The target is a carrier domain-containing protein from Dictyobacter, possibly just one domain of it: MDRAQVYTQLKDYFTYRVLDGIDEEIDEYTPLLDWGFINSLEIAHLVAFIHETYGLDVPPDKMVPAVFQNLHTITNMVMEISPLTV

The starting design is a 92-residue minibinder: MREEVRERFEELKRGLREIFYESIDRFLDSGMPELFAEAYLLARLFSRLGEFIKDNDVDEDEIEEIVEEFREALEELMERMREVYREYERRQ

Computed backbone of the complex, before any changes:
């Protein structure tokens, strides 16, 4: 699984499930956490999505603001906890 | 609701409280921000509900009642989480 694929899947998930298809302009570096686009429920659903999609469990030490700031940092976390990348 | 499923569901709900109290001290000791403590707990609790539904072959007639009671239990625990965090912050 490569990083570009993971990023696209996470972006699609966030756009449709969290933003409900609203045409807000977001990109890889949009500060999702600081702008209030994510709350505890959205984080929980995102963690569940990562588990269901990749078979990965987000460890407690990744449950911090720096990891969930934007799609860039979230994607990096998924790649880091993944056993292999392409 | 089938009597056997009801008994197991009541055990599930008691177990949610156990998970909360086992976790809360670790959240506070680690300095985990409230937002992320809530998220971590919610993710674990949703997983337990999903396992319960699968393991007990919960049917269409049972699902609505189970989901509603589960939501009520979650709301109670989330309110308790917020109270604990506010009290902890006030004492700092």
């Amino acid at each position: 699984m490569d990083r570009a694929q993971v990023y696209t899947q996470l972006k699609d998930y966030f756009t449709y499930r969290v933003l409900d298809g609203i045409d807000e302009e977001i990109d890889e570096y949009t500060p999702l956490l600081d702008w209030g686009f994510i709350n505890s429920l959205e984080i929980a659903h995102l963690v569940a999505f990562i588990h269901e999609t990749y078979g990965l469990d987000v460890p407690p030490d990744k449950m911090v603001p720096a990891v969930f700031q934007n799609l860039h940092t979230i994607t990096n976390m998924v790649m880091e906890i993944s056993p292999l990348t392409v | 609701m089938r009597e056997e499923v009801r008994e197991r569901f009541e055990e599930l709900k008691r177990g949610l409280r156990e998970i909360f109290y086992e976790s809360i001290d670790r959240f506070l000791d680690s300095g985990m921000p409230e937002l992320f403590a809530e998220a971590y707990l919610l993710a674990r609790l949703f997983s337990r509900l999903g396992e319960f539904i699968k393991d007990n072959d919960v049917d269409e007639d049972e699902i609505e009642e189970i989901v509603e009671e589960f939501r009520e239990a979650l709301e109670e625990l989330m309110e308790r989480m917020r109270e604990v965090y506010r009290e902890y912050e006030r004492r700092q």

The site on the target centers on a helix bearing S40, L41, I43, A44, H45 and V47, preceded by the loop residues I38 and N39. Beside it lies a hydrophobic patch that includes L33, P60, M63, V64, P65 and F68. The binder meets this surface with its second helix and the loop leading into it.

All structures here are computed, as is every verdict on whether binding rises, falls or stays put; nothing is measured. Each mutant is built on, and compared with, the best design so far, which we call the parent sequence.

## Mutant 1: L35R and L42Y

In the starting design, the binder's L35 rests against target N39, S40 and I43, and its L42 touches target A44. When L35R and L42Y are introduced into the parent sequence, predicted binding declines sharply.

The mutant has no reliable bound structure, so there are no new contacts to inspect. A long, charged arginine or a bulky tyrosine may fit poorly against the target helix, but the two effects cannot be separated. The parent stays.

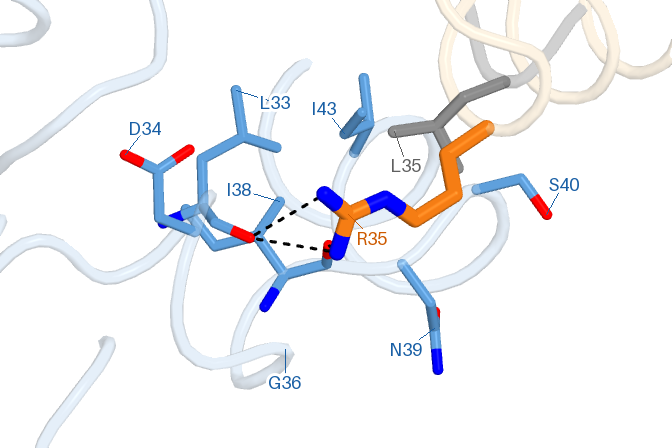
L35R near target N39, S40 and I43, with the old side chain in gray, the new one in orange and target residues in blue. Only one of the repeated predictions is pictured each time, with dashes for its possible hydrogen bonds; the text goes by what most predictions agree on, which may be fewer bonds.

## Mutant 2: L35A and F36W

This pair shortens the binder's L35 and enlarges its F36, which reaches into the hydrophobic patch to meet target L33, I43, M63, V64, P65 and F68. Flag on L35A with F36W: possible large loss of predicted affinity.

The complex cannot be modelled with confidence. Tryptophan may overfill the patch, and alanine gives up most of leucine's reach, so either could be responsible. Neither is kept.

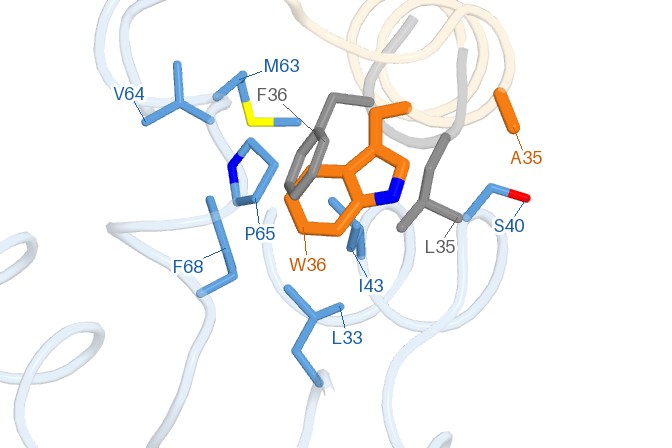
F36W and L35A with target L33, S40, I43, M63, V64, P65 and F68.

## Mutant 3: A39L

The binder's A39 holds its small methyl group against target S40 and I43. The computed binding call for A39L is a large loss.

No dependable binding arrangement emerges. The two helices probably approach too closely here to admit a leucine, however well its hydrophobic character would otherwise suit target I43. Alanine stays.

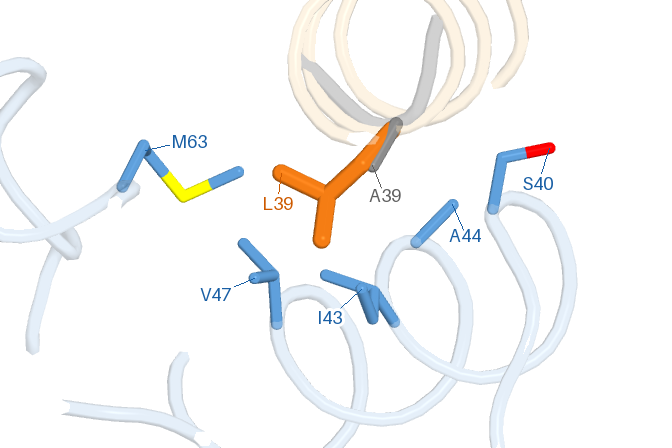
A39L laid onto the parent's pose, near target S40, I43, A44, V47 and M63.

## Mutant 4: A39V

Valine is a smaller step up from the binder's A39, at the same spot against target S40 and I43. When A39V enters the parent sequence, modelled binding drops steeply.

Again the binder's placement is uncertain. Valine branches right beside the backbone and is less comfortable in a helix than alanine. Together with the leucine result, this suggests a position with almost no spare room, and the parent is unchanged.

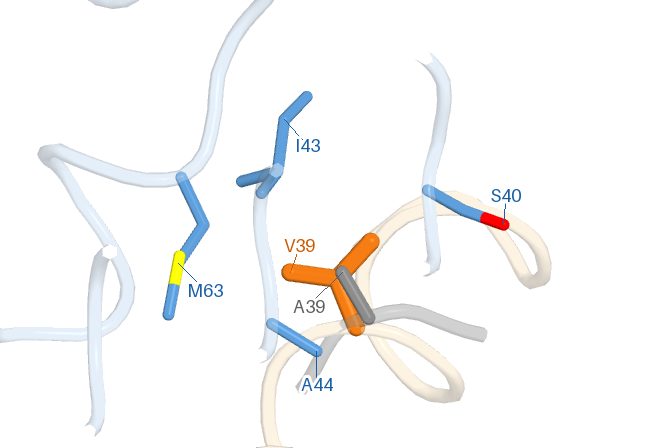
A39V beside target S40, I43, A44 and M63.

## Mutant 5: M32R and E38D

The binder's loop residue M32 lies against target M63, while its E38 makes a hydrogen bond to target S40. Flag on M32R with E38D: a possible loss in computed affinity.

There is no trustworthy model of this complex. Arginine brings charge to a hydrophobic contact, and aspartate, one carbon shorter than glutamate, may fall short of the serine. Either or both could matter, and both are dropped.

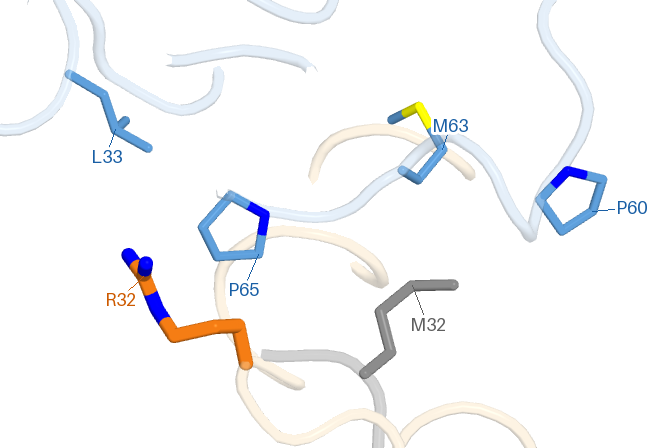
M32R laid onto the parent's pose, near target L33, P60, M63 and P65.

## Mutant 6: P33N

The binder's P33, in the same loop, sits against target P65. The predicted binding call for P33N is essentially no change.

Asparagine only grazes target P65, so the contact between the two prolines seems to contribute little. With no clear benefit, the substitution is not adopted here.

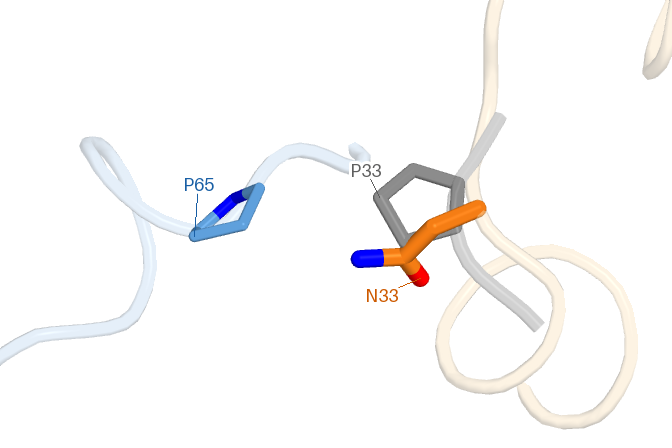
P33N next to target P65.

## Mutant 7: F46N

Farther along the binder's helix, F46 covers target L41 and H45. With F46N in the parent sequence, binding is predicted to decline.

The mutant does not settle into a convincing complex. A short, polar asparagine probably cannot replace the broad surface that a phenyl ring offers to leucine and histidine. F46 stays.

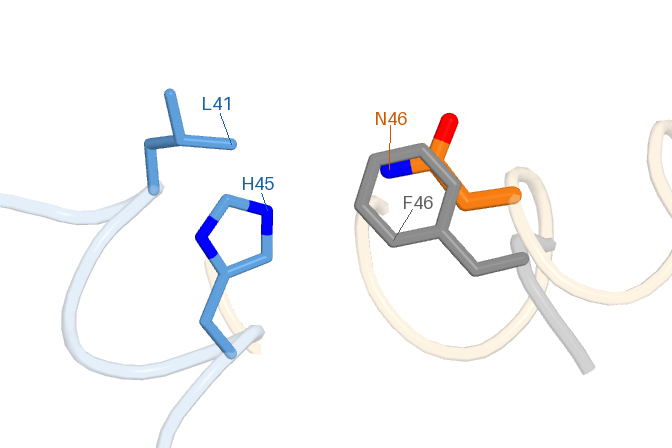
F46N with target L41 and H45.

## Mutant 8: F36Y, A39S and F46W

Three binder positions change together: F36 in the hydrophobic patch, A39 against target S40 and I43, and F46 over target L41 and H45. Flag on this trio: a potentially large drop in predicted affinity.

The bound structure is too uncertain to read. Two substitutions add hydroxyl groups to largely nonpolar contacts and the third enlarges a ring, but this mutant cannot say which does the damage. None is carried forward.

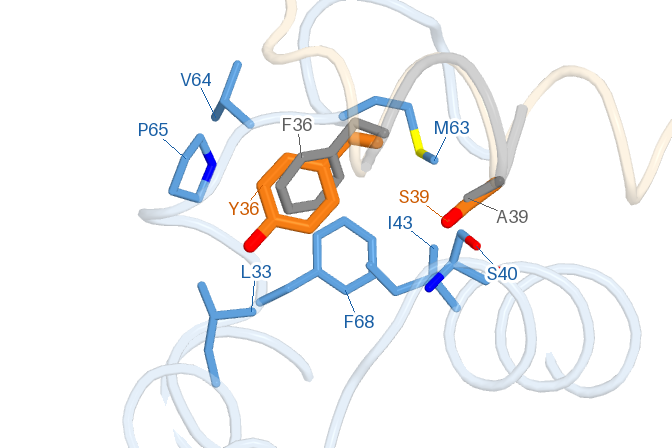
F36Y and A39S with target L33, S40, I43, M63, V64, P65 and F68.

## Mutant 9: L35Q, L42M and E83R

The binder's L35 touches target N39, S40 and I43, its L42 touches target A44, and E83, on its third helix, has no lasting contact with the target. The computed binding call for L35Q, L42M and E83R together is a gain.

Q35 keeps only the contact with target S40, while M42 spreads across target S40, L41 and A44. R83 stays clear of the interface. Flexible methionine may follow the target helix better than leucine does, and uncharged, polar glutamine is a plausible neighbor for serine. No substitution can be credited individually, and all three pass into the new parent sequence.

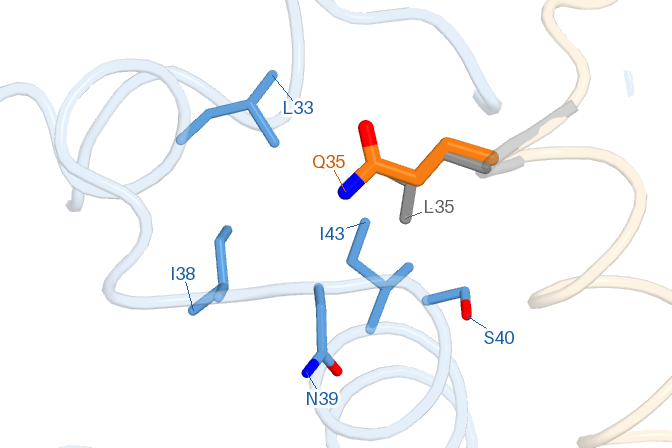
L35Q near target L33, I38, N39, S40 and I43.

## Mutant 10: F46I

Isoleucine offers a nonaromatic but still hydrophobic replacement for the binder's F46, which lies on target L41 and H45. When F46I is introduced into the new parent, predicted binding weakens.

I46 makes no sustained contact with the target. Since asparagine also fares poorly here, the position seems to need the ring's reach and shape, beyond simple hydrophobicity. F46 is retained.

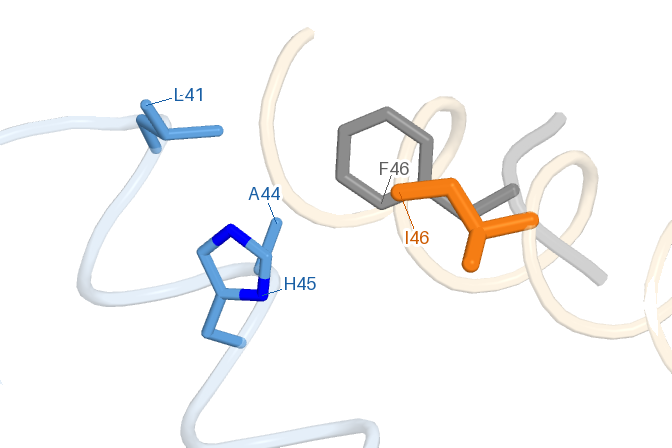
F46I near target L41, A44 and H45.

## Mutant 11: F36Y

In the current parent, the binder's F36 contacts target I43, M63, V64, P65 and F68. Flag on F36Y alone: possible major loss of modelled affinity.

One added hydroxyl is enough to leave the binder without a well-defined placement. It may crowd the patch, or be buried with no hydrogen-bond partner. This substitution could therefore account for the result of mutant 8, though that does not clear A39S or F46W. The parent stays.

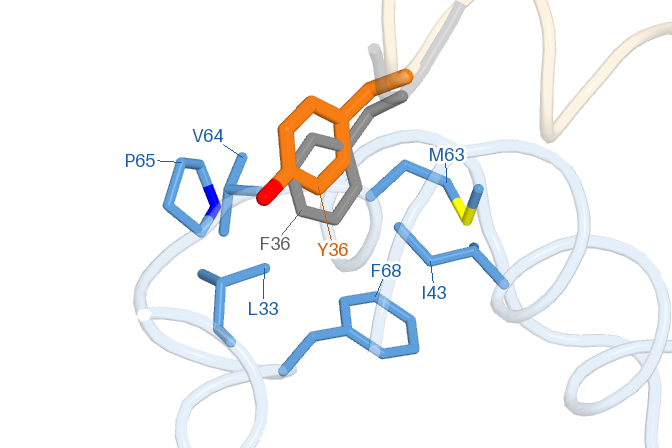
F36Y among target L33, I43, M63, V64, P65 and F68.

## Mutant 12: Q35R and A39V

The binder's Q35 touches target S40, and its A39 now meets target A44 as well as S40 and I43. The predicted binding call for Q35R with A39V is a large loss.

No credible complex is found. A39V did comparable harm by itself in the starting design, so crowding at binder position 39 is a sufficient explanation, and arginine's share remains unknown. Both are discarded.

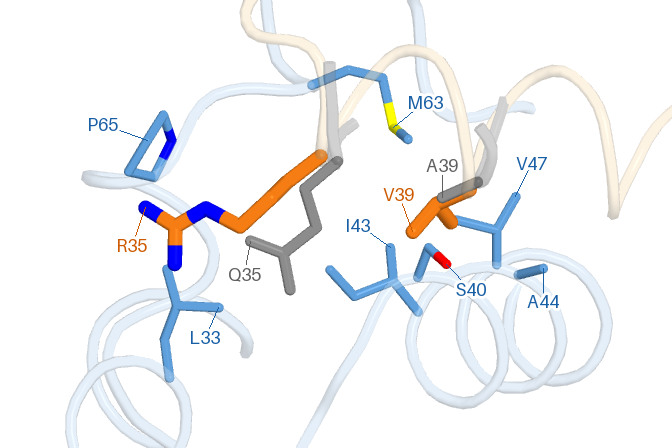
A39V and Q35R laid onto the parent's pose, near target S40, I43, A44, V47 and M63.

## Mutant 13: F70L

F70 belongs to the binder's third helix and has no persistent contact with the target. When F70L is made in the parent sequence, computed binding holds about steady.

Leucine is likewise away from the interface, and the binder apparently tolerates the smaller hydrophobic side chain. The parent keeps F70.

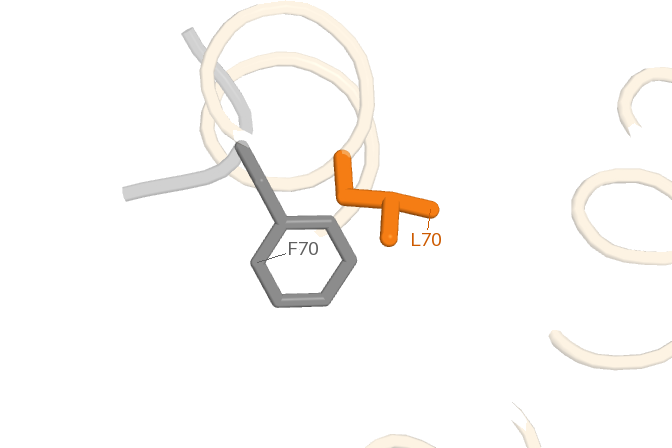
F70L, with no target residue close enough to be drawn.

## Mutant 14: Y40F

The binder's Y40 leans on target P60 and M63. Flag on Y40F: probably neutral for predicted affinity.

F40 keeps both contacts, and elsewhere the binder's Q35 picks up target N39. The ring appears to do the work at position 40, with the hydroxyl adding little. Tyrosine remains in the parent.

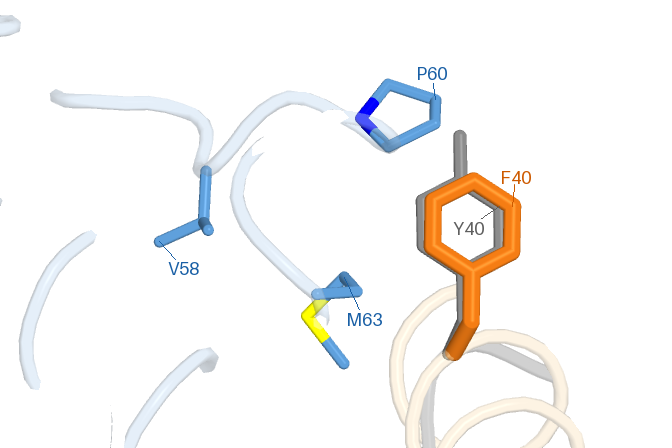
Y40F beside target V58, P60 and M63.

## Mutant 15: F36M

This substitution trades the ring of the binder's F36, set among target I43, M63, V64, P65 and F68, for an unbranched side chain. The modelled binding call for F36M is a gain.

M36 touches target I43, M63, V64 and P65 but not F68, and the binder's A39 loses target A44. The contacts alone thus do not explain the gain. Methionine may mold itself to a patch that is snug for phenylalanine, which would fit the losses in mutants carrying tyrosine or tryptophan. F36M joins the parent sequence.

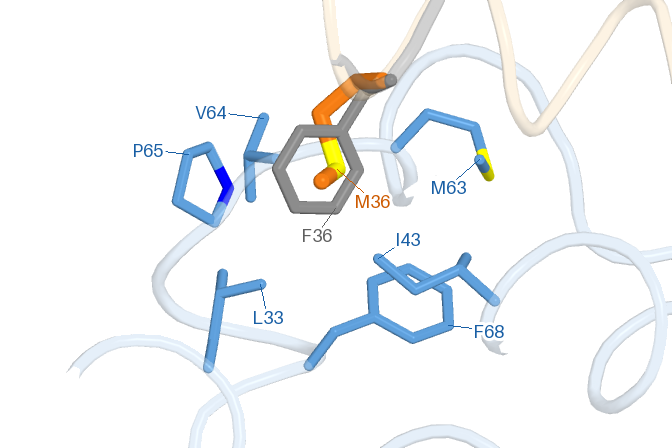
F36M among target L33, I43, M63, V64, P65 and F68.

## Mutant 16: E10D and P33N

E10, on the binder's first helix, has no regular contact with the target, while the binder's P33 rests on target P65. When E10D and P33N are introduced together, predicted binding improves.

D10 remains off the interface and N33 merely brushes target P65, so the contacts offer no explanation. P33N was neutral in the starting design; the gain could come from E10D, the pairing or the changed background. Both go into the parent sequence.

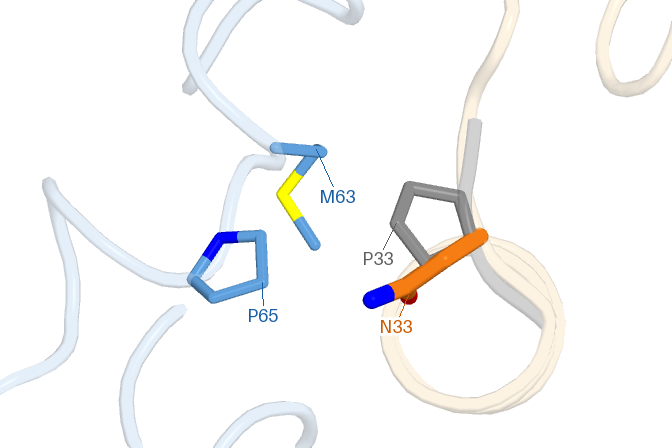
P33N near target M63 and P65.

## Mutant 17: N33W, Y40K and M42W

The binder's N33 skims target P65, its Y40 lies on target P60 and M63, and its M42 spans target S40, L41 and A44. Flag on N33W, Y40K and M42W: possible severe loss of computed affinity.

The binder can no longer be placed reliably. Lysine swaps a ring for a charge against nonpolar residues, and either tryptophan may be too bulky, but their roles cannot be untangled. The parent stands.

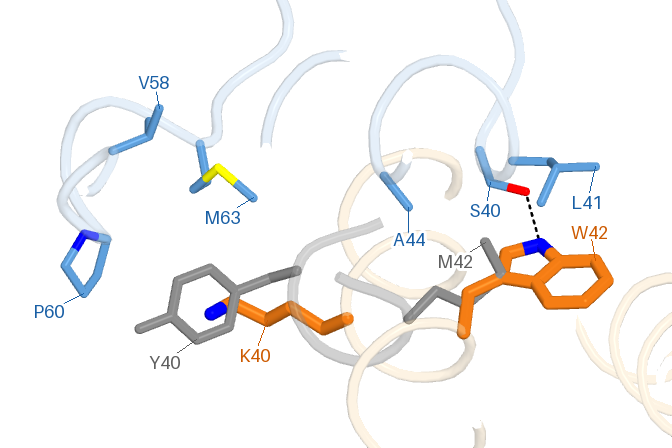
M42W and Y40K with target S40, L41, A44, V58, P60 and M63.

## What this target wants

The best design overall is mutant 16, which carries E10D, P33N, L35Q, F36M, L42M and E83R: MREEVRERFDELKRGLREIFYESIDRFLDSGMNEQMAEAYLMARLFSRLGEFIKDNDVDEDEIEEIVEEFREALEELMERMRRVYREYERRQ

Its predicted binding is far better than that of the starting design, and its interface is modelled with confidence.

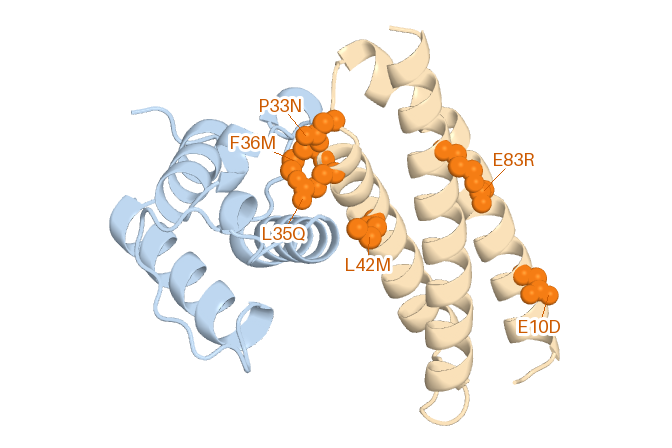
The final complex, with the target in pale blue, the binder in pale orange and side chains that differ from the start as orange spheres.

On the target's hydrophobic patch, the predictions favor a flexible, nonpolar side chain at binder position 36. In the final model, methionine there reaches target I43, M63, V64, P65 and also F68. Binder M32 and Y40 flank it on target P60 and M63, and either tyrosine or phenylalanine serves at position 40.

Along the target helix, the predictions favor alanine at binder position 39 and phenylalanine at 46, the latter over target L41, A44 and H45. Binder Q35 and M42 are favored as part of a group of substitutions. The binder's E38, hydrogen-bonded to target S40, and its A43, against target A44 and V47, complete the interface, though neither is tested alone.

The clearest things to avoid in the binder are leucine or valine at 39, tyrosine at 36, and asparagine or isoleucine at 46. Positive charges at 32, 35 or 40 and large rings at 42 appear only in combinations with weaker predicted binding, so they are suspect on less direct evidence.